The target was the gamma subunit of sarcosine oxidase from Paracoccaceae. Its binding site was a patch of β-strands and loops, bordered by short stretches of helix, where nonpolar side chains lay among polar and charged ones.

Target sequence: MTRRGGNCVPSLIAKTPLAGHWPETHGDLTLSEVALDRITSVAPFAGQDAALAQALKPLGLTMPAPGRFTEQGGAALVWTGRDQAFLIGPPLETAAAALTDQSDGWACLRLEGPGMADALARLVPLDLRAQAFPPGTVARTALGHINCILLRRAAAFEILVFRSMSRSAHAELAEAMKRLAARAAVQ

The binder was a 65-residue minibinder that met this patch with two helices.

Starting sequence: GKELTLDDLEDIEEKMYDEIRAEVKKKKDPEGKLSPQEFTDVTWDPMMELQKSYAFYRELIKRQQ

Predicted complex (target, then binder):
Amino acid sequence: MTRRGGNCVPSLIAKTPLAGHWPETHGDLTLSEVALDRITSVAPFAGQDAALAQALKPLGLTMPAPGRFTEQGGAALVWTGRDQAFLIGPPLETAAAALTDQSDGWACLRLEGPGMADALARLVPLDLRAQAFPPGTVARTALGHINCILLRRAAAFEILVFRSMSRSAHAELAEAMKRLAARAAVQ
Amino acid sequence: GKELTLDDLEDIEEKMYDEIRAEVKKKKDPEGKLSPQEFTDVTWDPMMELQKSYAFYRELIKRQQ
Repeated sequence: MTRRGGNCVPSLIAKTPLAGHWPETHGDLTLSEVALDRITSVAPFAGQDAALAQALKPLGLTMPAPGRFTEQGGAALVWTGRDQAFLIGPPLETAAAALTDQSDGWACLRLEGPGMADALARLVPLDLRAQAFPPGTVARTALGHINCILLRRAAAFEILVFRSMSRSAHAELAEAMKRLAARAAVQ
Repeated sequence: GKELTLDDLEDIEEKMYDEIRAEVKKKKDPEGKLSPQEFTDVTWDPMMELQKSYAFYRELIKRQQ
């Protein structure tokens, strides 16, 4: 890695000069960063579930069941724990829930391609096969030693980590992708 | 003096997350009986609190830019 003008892209990917701006590809897997616009933590107050549901109707969203996310038109509600979800995209105003801005607290990495579950298998202590972890599934889990929120979409995993851990998360993912590509090349 | 960068803050936060993990391990799972997933679950809240504690310093560093 050169330390000159070619490594002026950022802070997230200190170990490669091309990181952070372009999709990073190893074998058949692609890693990219997802720009999250607004993240609001939504925690309904006791007895306020119906009022919250009414406030969410204009967004076309419902509070997710544990371990799930719901989405409509680029807006999403992602389960993040007992009686809590992240609203990604639009703002929300309501007296029915505690609302906390989380927009600067998280980074999101997207892993896609055949073998994406295999790449994560050594990092994530969950069964990530599509039958066990189908699209629409969310887990609070680990990526190696890094706490993350893992989402399964139809053709990708999205991995939310604390913003300060994003460099380390990238390094773990890139290494896993390289290992998988190296194994495929030997076979 | 050297100015504190976002990279410096992230390095400090990473070390503190490791320390939280070590403290939770010692306090809640000294025998190593929790699964990796169960261990992640018990570290979640203390790590969220650390993240919130450093939000102020992240904003301060950004404004120096």

At the start, binder helix 1 lay against target H145 and the stretch from F162 to S168. Helix 2 ran from target P125 and L126, across the strands carrying T141 and N147, to D104 and G105. Each variant was compared with the baseline, the best design up to that point, and every mutation was in the binder.

All structures here were computed rather than measured, so every effect on binding is a prediction.

## Variant 1: T40F and M47G

Predicted binding of the target deteriorated sharply after T40F and M47G. In helix 2, T40 had rested against target T141, and M47 against target N147 and F162. The variant could not be placed reliably on the target, so its contacts were unknown. Phenylalanine may have crowded the interface, while glycine removed a nonpolar side chain and tends to destabilize helices. Either could have been responsible, and neither was kept.

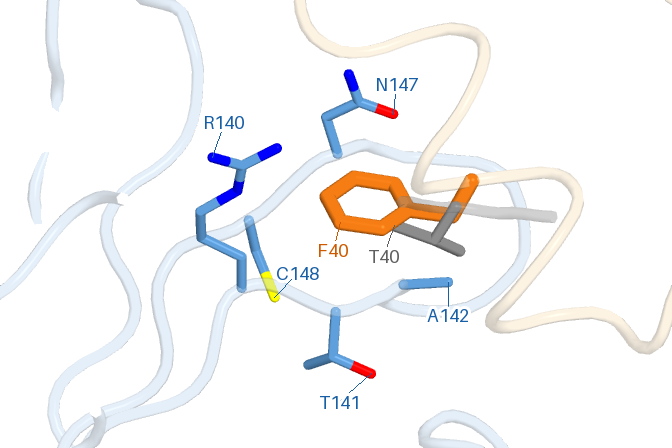
T40F near target T141, A142 and N147, with the old side chain in gray, the new one in orange and target residues in blue. Only one of the repeated predictions is pictured each time, with dashes for its possible hydrogen bonds; the discussion ignores those that don't recur across predictions.

## Variant 2: Q37F and T43Q

The variant with Q37F and T43Q was expected to bind far more weakly than the baseline. In helix 2, Q37 had contacted target L126 and hydrogen-bonded to T141 and the R140 backbone, while T43 had hydrogen-bonded to target N147. Again, no dependable bound structure emerged. A phenyl ring cannot replace an amide's hydrogen bonds, and glutamine may have been too long at position 43, but these effects could not be separated. Both mutations were dropped.

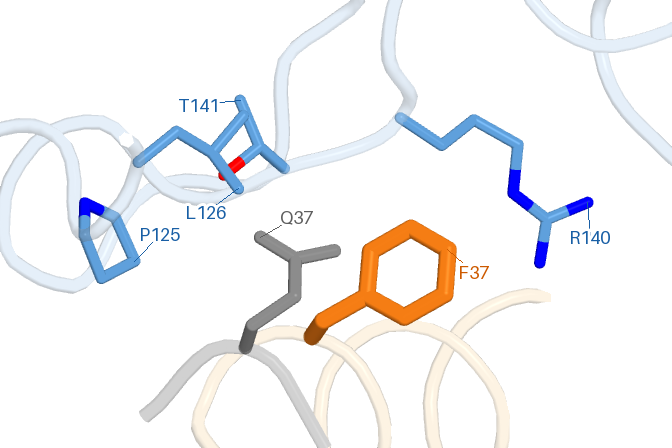
Q37F beside target L126, R140 and T141.

## Variant 3: R21L

For R21L, the prediction was that binding stayed about flat. R21, in helix 1, had lain against target H145 and hydrogen-bonded to its backbone. Leucine only grazed that histidine, but binder Y17 picked up a hydrogen bond to the H145 backbone, which may have compensated. The baseline retained arginine.

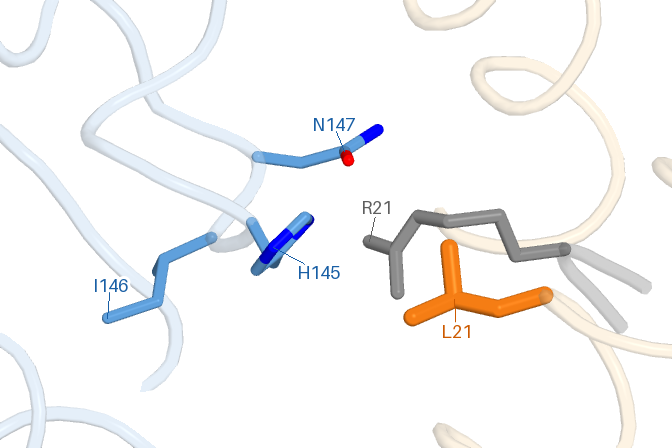
R21L beside target H145, I146 and N147.

## Variant 4: W44N

W44N seemed to leave predicted affinity intact. The tryptophan in helix 2 had covered target R140, N147, C148 and I149. Asparagine gave up C148 and I149, but still touched R140, formed a backbone hydrogen bond with it and hydrogen-bonded to N147. Binder K62 also settled against target D104. Polar bonding apparently could substitute for broad packing on this partly polar surface. With no clear gain, W44 stayed.

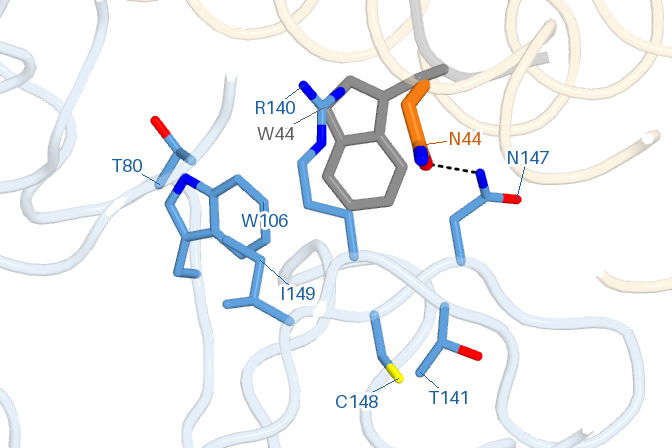
W44N over target R140, N147, C148 and I149.

## Variant 5: M48I

With M48I, the binder's modeled hold on the target was essentially unchanged. Methionine and isoleucine at this helix 2 position both nestled against target W106 and F162. These aromatic residues appeared to accept either a flexible or a branched nonpolar partner. The mutation was not carried forward.

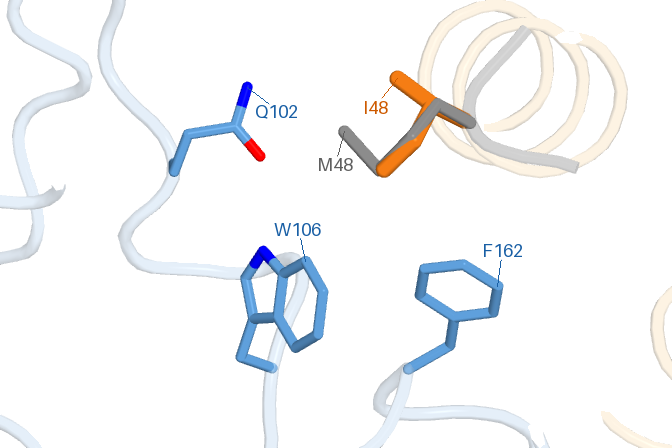
M48I against target W106 and F162.

## Variant 6: Q37N and T40S

After Q37N and T40S, computed binding deteriorated. The shorter N37 kept a hydrogen bond to target T141 and touched P125, but lost L126 and the R140 backbone. S40 exchanged threonine's packing on T141 for hydrogen bonds to the T141 backbone and N147.

Elsewhere, binder D41 gained a salt bridge to target R140, and W44 replaced M48 against target W106 while leaving C148. The new polar contacts apparently did not repay what was lost, though neither mutation could be blamed alone. Both were discarded.

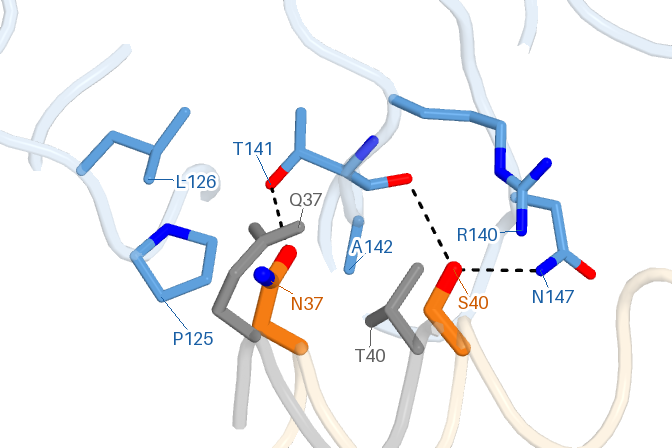
Q37N and T40S near target P125, L126, R140, T141 and N147.

## Variant 7: R58Y

The R58Y variant was predicted to bind more strongly than the baseline. Late in helix 2, R58 had only brushed target D104, G105 and R163. Tyrosine lay against D104 and R163 and hydrogen-bonded to the latter. A neutral ring with a hydroxyl plausibly suited this spot of mixed charge, providing a packing surface without putting a positive charge near R163.

Binder Y17 also gained a hydrogen bond to the target H145 backbone, while binder E14 lost contact with target M165 and S168. R58Y entered the baseline.

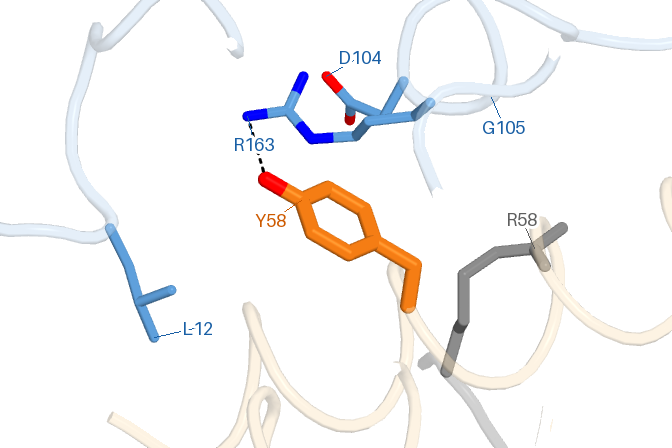
R58Y beside target D104, G105 and R163.

## Variant 8: R21Y and P36K

For R21Y with P36K, the computed call was that binding went up. Y21 stayed against target H145 but lacked arginine's backbone hydrogen bond. In helix 2, P36 had touched only target P125. K36 kept that contact, added G144, and hydrogen-bonded to the backbones of target L123 and G144. Lysine's length and amino group are well suited to reaching exposed carbonyl oxygens.

Binder E10 also gained a salt bridge to target R163. The credit could not be divided between the mutations, and both joined the baseline.

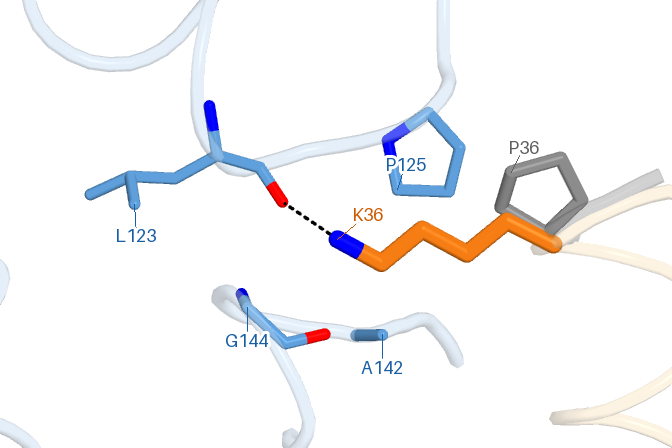
P36K near target L123, P125 and G144.

## Variant 9: T40W

T40W seemed to diminish predicted affinity greatly. T40 had sat against target T141 and A142. Tryptophan left T141 and spread over A142, H145, I146 and N147, while in helix 1 the salt bridge from E10 to target R163 and the hydrogen bond from E13 to target S164 disappeared.

Touching more residues did not mean fitting better. The large ring probably disturbed how the binder sat, an interpretation consistent with the earlier variant containing T40F. Threonine was retained.

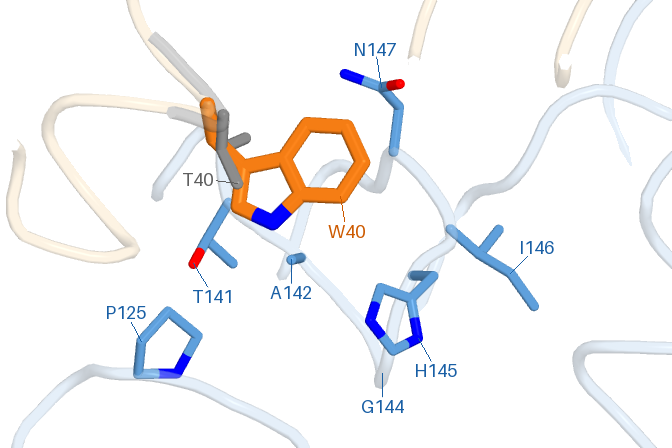
T40W among target T141, A142, H145, I146 and N147.

## Variant 10: D18N

With D18N, the predicted hold on the target stayed about the same. Both aspartate and asparagine at this helix 1 position made only glancing contact with target H145, so the negative charge appeared to matter little. The baseline kept D18.

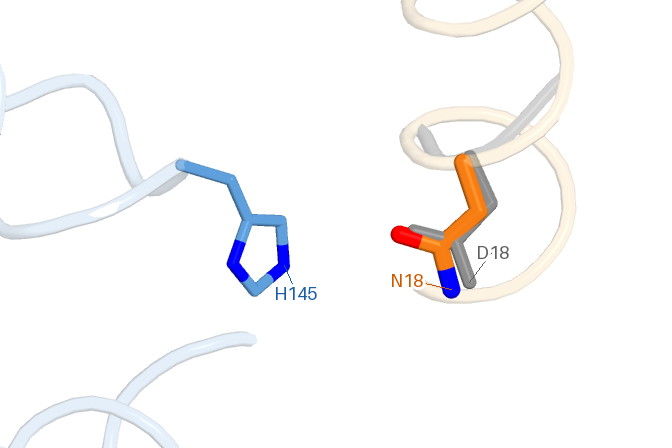
D18N near target H145.

## Variant 11: E10R

Modeled binding deteriorated after E10R. E10, in helix 1, had contacted target R163 and S164 and formed a salt bridge with R163. Arginine lost that bridge and lay against S164 and R167, bringing its positive charge close to that of R167. Binder E13 also lost its hydrogen bond to target S164. Replacing attraction with repulsion was the likely cost, and the mutation was dropped.

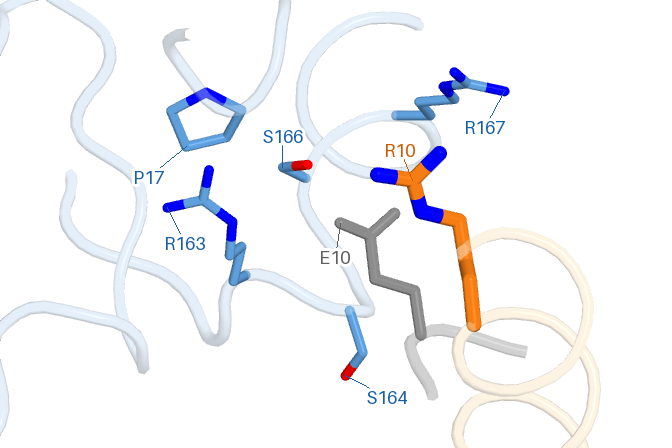
E10R near target R163, S164 and R167.

## Variant 12: E3R and L6M

The variant with E3R and L6M was expected to show weaker binding than the baseline. Position 3, in the binder's opening loop, had no lasting target contact with either side chain. In helix 1, L6 had skimmed target R163, whereas M6 rested on target I13. Binder K62 stopped packing against target D104. These small changes did not clearly explain the result, and neither mutation was kept.

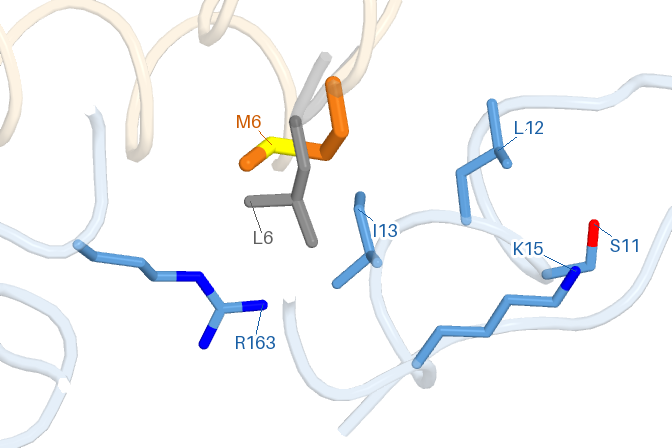
L6M near target I13 and R163.

## Variant 13: Q65F

For Q65F, predicted binding was sharply down. The terminal glutamine had only grazed target L12, and phenylalanine found no stable partner. Yet the binder shifted on the target: binder E10 lost its packing on R163, E13 its hydrogen bond to S164, and Q37 its contact with P125, although other contacts formed. The local contacts did not explain why a terminal mutation moved the binder. Q65 stayed.

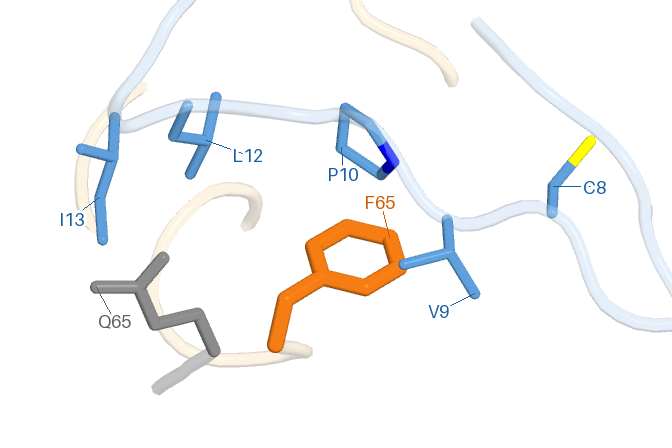
Q65F near target L12 and I13.

## Variant 14: Q37N and K62A

Together, Q37N and K62A seemed to diminish modeled affinity severely. N37 hydrogen-bonded to target T141 and the P125 backbone but, as before, lost L126 and the R140 backbone. Near the end of helix 2, A62 gave up lysine's packing and salt bridge with target D104 and only brushed target I13.

Binder Y17 also lost a hydrogen bond to target N147. Weakening both ends of helix 2 at once may have caused the large drop. Neither mutation was adopted.

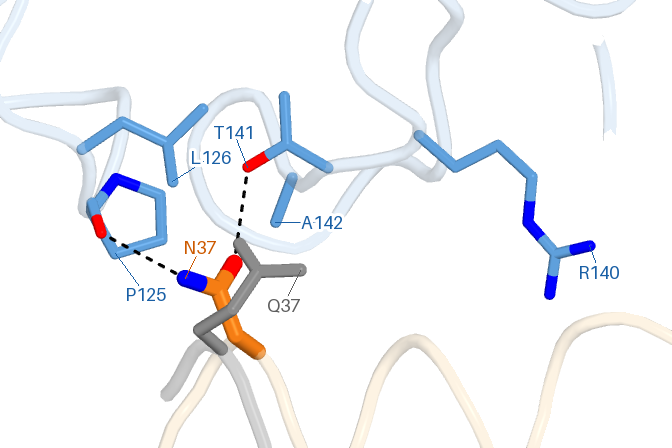
Q37N beside target P125, L126, R140 and T141.

## Variant 15: E14K and Q37Y

With E14K and Q37Y, the computed hold on the target loosened greatly. In helix 1, E14 had contacted target M165 and hydrogen-bonded to S168, both of which lysine scarcely reached. Y37 retained only the contact with target L126, losing glutamine's hydrogen bonds. The salt bridge between binder E10 and target R163 vanished too.

Both mutations were rejected. Every variant that replaced Q37 had fared worse, suggesting that its reach and amide mattered, although each had carried a second mutation.

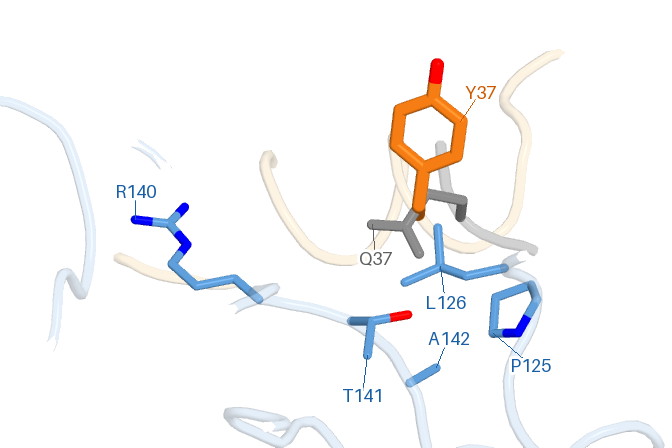
Q37Y beside target L126, R140 and T141.

## Variant 16: E10K

Predicted binding deteriorated markedly after E10K. Lysine kept contact with target S164 but lost the salt bridge to R163 and, like arginine, put a positive charge near R167. This strengthened the inference that the arginine-rich patch disfavored a cation. The contacts did not show why lysine fared worse than arginine. The baseline was left unchanged.

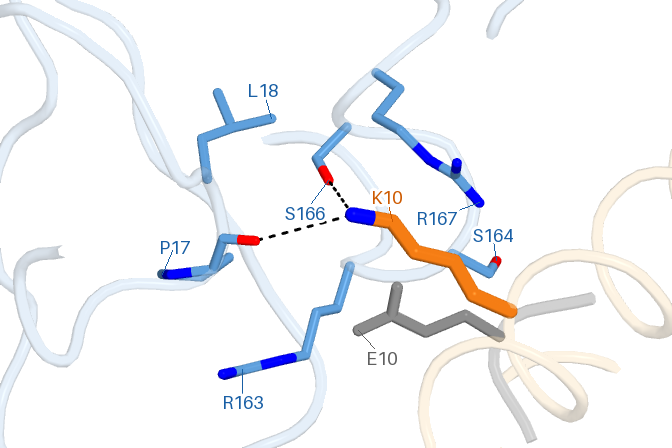
E10K near target R163, S164 and R167.

## Variant 17: E10Y

The E10Y variant was predicted to show stronger binding than the baseline. Tyrosine surrendered the salt bridge but still lay against target R163 and S164. It also reached target T16 and P17, hydrogen-bonded to the K15 backbone, and made a backbone hydrogen bond with R167.

Binder E14 gained a salt bridge to R167, and binder Y17 packed against target H145 and I146, though it lost its hydrogen bond to N147. Binder E13 left target S164. A negative charge was thus dispensable at position 10, where a neutral ring apparently gained more by reaching the neighboring loop. E10Y entered the baseline.

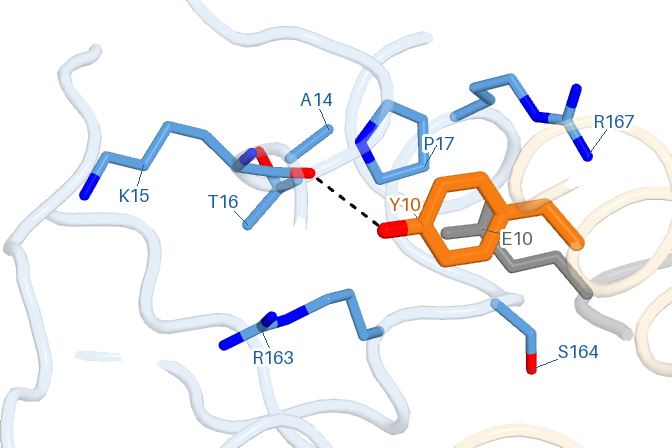
E10Y among target K15, T16, P17, R163, S164 and R167.

## Variant 18: A55I

For A55I, the modeled call was that binding remained roughly flat. A55, in helix 2, had made no persistent contact, whereas isoleucine reached target Q102 and G105. Meanwhile, binder Y54 lost its packing on target D104, Y58 switched its hydrogen bond from D104 to R163, and binder E59 came close to the like-charged D104. Gains and losses may have canceled, and alanine stayed.

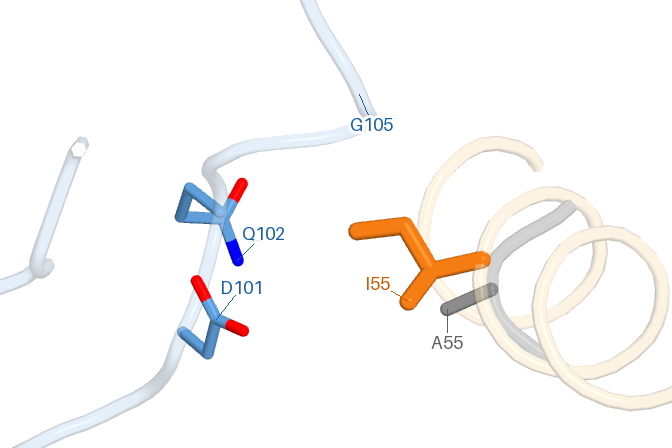
A55I beside target Q102 and G105.

## The resulting design

The best design overall carried E10Y, R21Y, P36K and R58Y. It was predicted to bind far better than the starting design, and its interface was modeled with confidence.

Final sequence: GKELTLDDLYDIEEKMYDEIYAEVKKKKDPEGKLSKQEFTDVTWDPMMELQKSYAFYYELIKRQQ

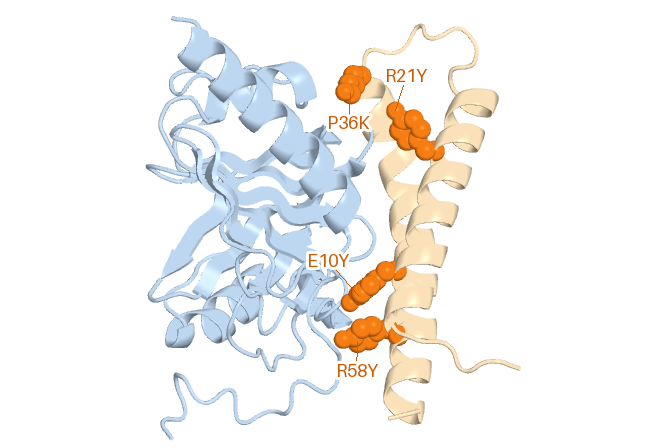
The whole final complex, with the target in pale blue, the binder in pale orange and the side chains that differ from the start as orange spheres.

## What the target wanted from a binder

The predictions favored tyrosine at binder positions 10 and 58, flanking target R163, where a neutral ring could pack and a hydroxyl could hydrogen-bond. They also favored Y21 against target H145 and K36 reaching the target G144 backbone, though only as a pair.

In the center, the favored design kept Q37 bonded to target T141 and the R140 backbone, a compact T40 against T141 and A142, and T43 bonded to N147. Binder Y17, M47 and M48 gathered around target F162, while acidic D11 and E14 paired with target R167. Of these, only positions 40 and 48 had been varied alone. Position 48 accepted another nonpolar side chain, and positions 18, 21, 44 and 55 also tolerated the single substitutions tried.

The predictions argued against a positive charge at position 10, a bulky ring at 40, phenylalanine at the C-terminus and, less directly, replacing Q37. Added contacts were not enough in themselves: the favored side chains matched the space and charge of the target surface while leaving the central contacts in place.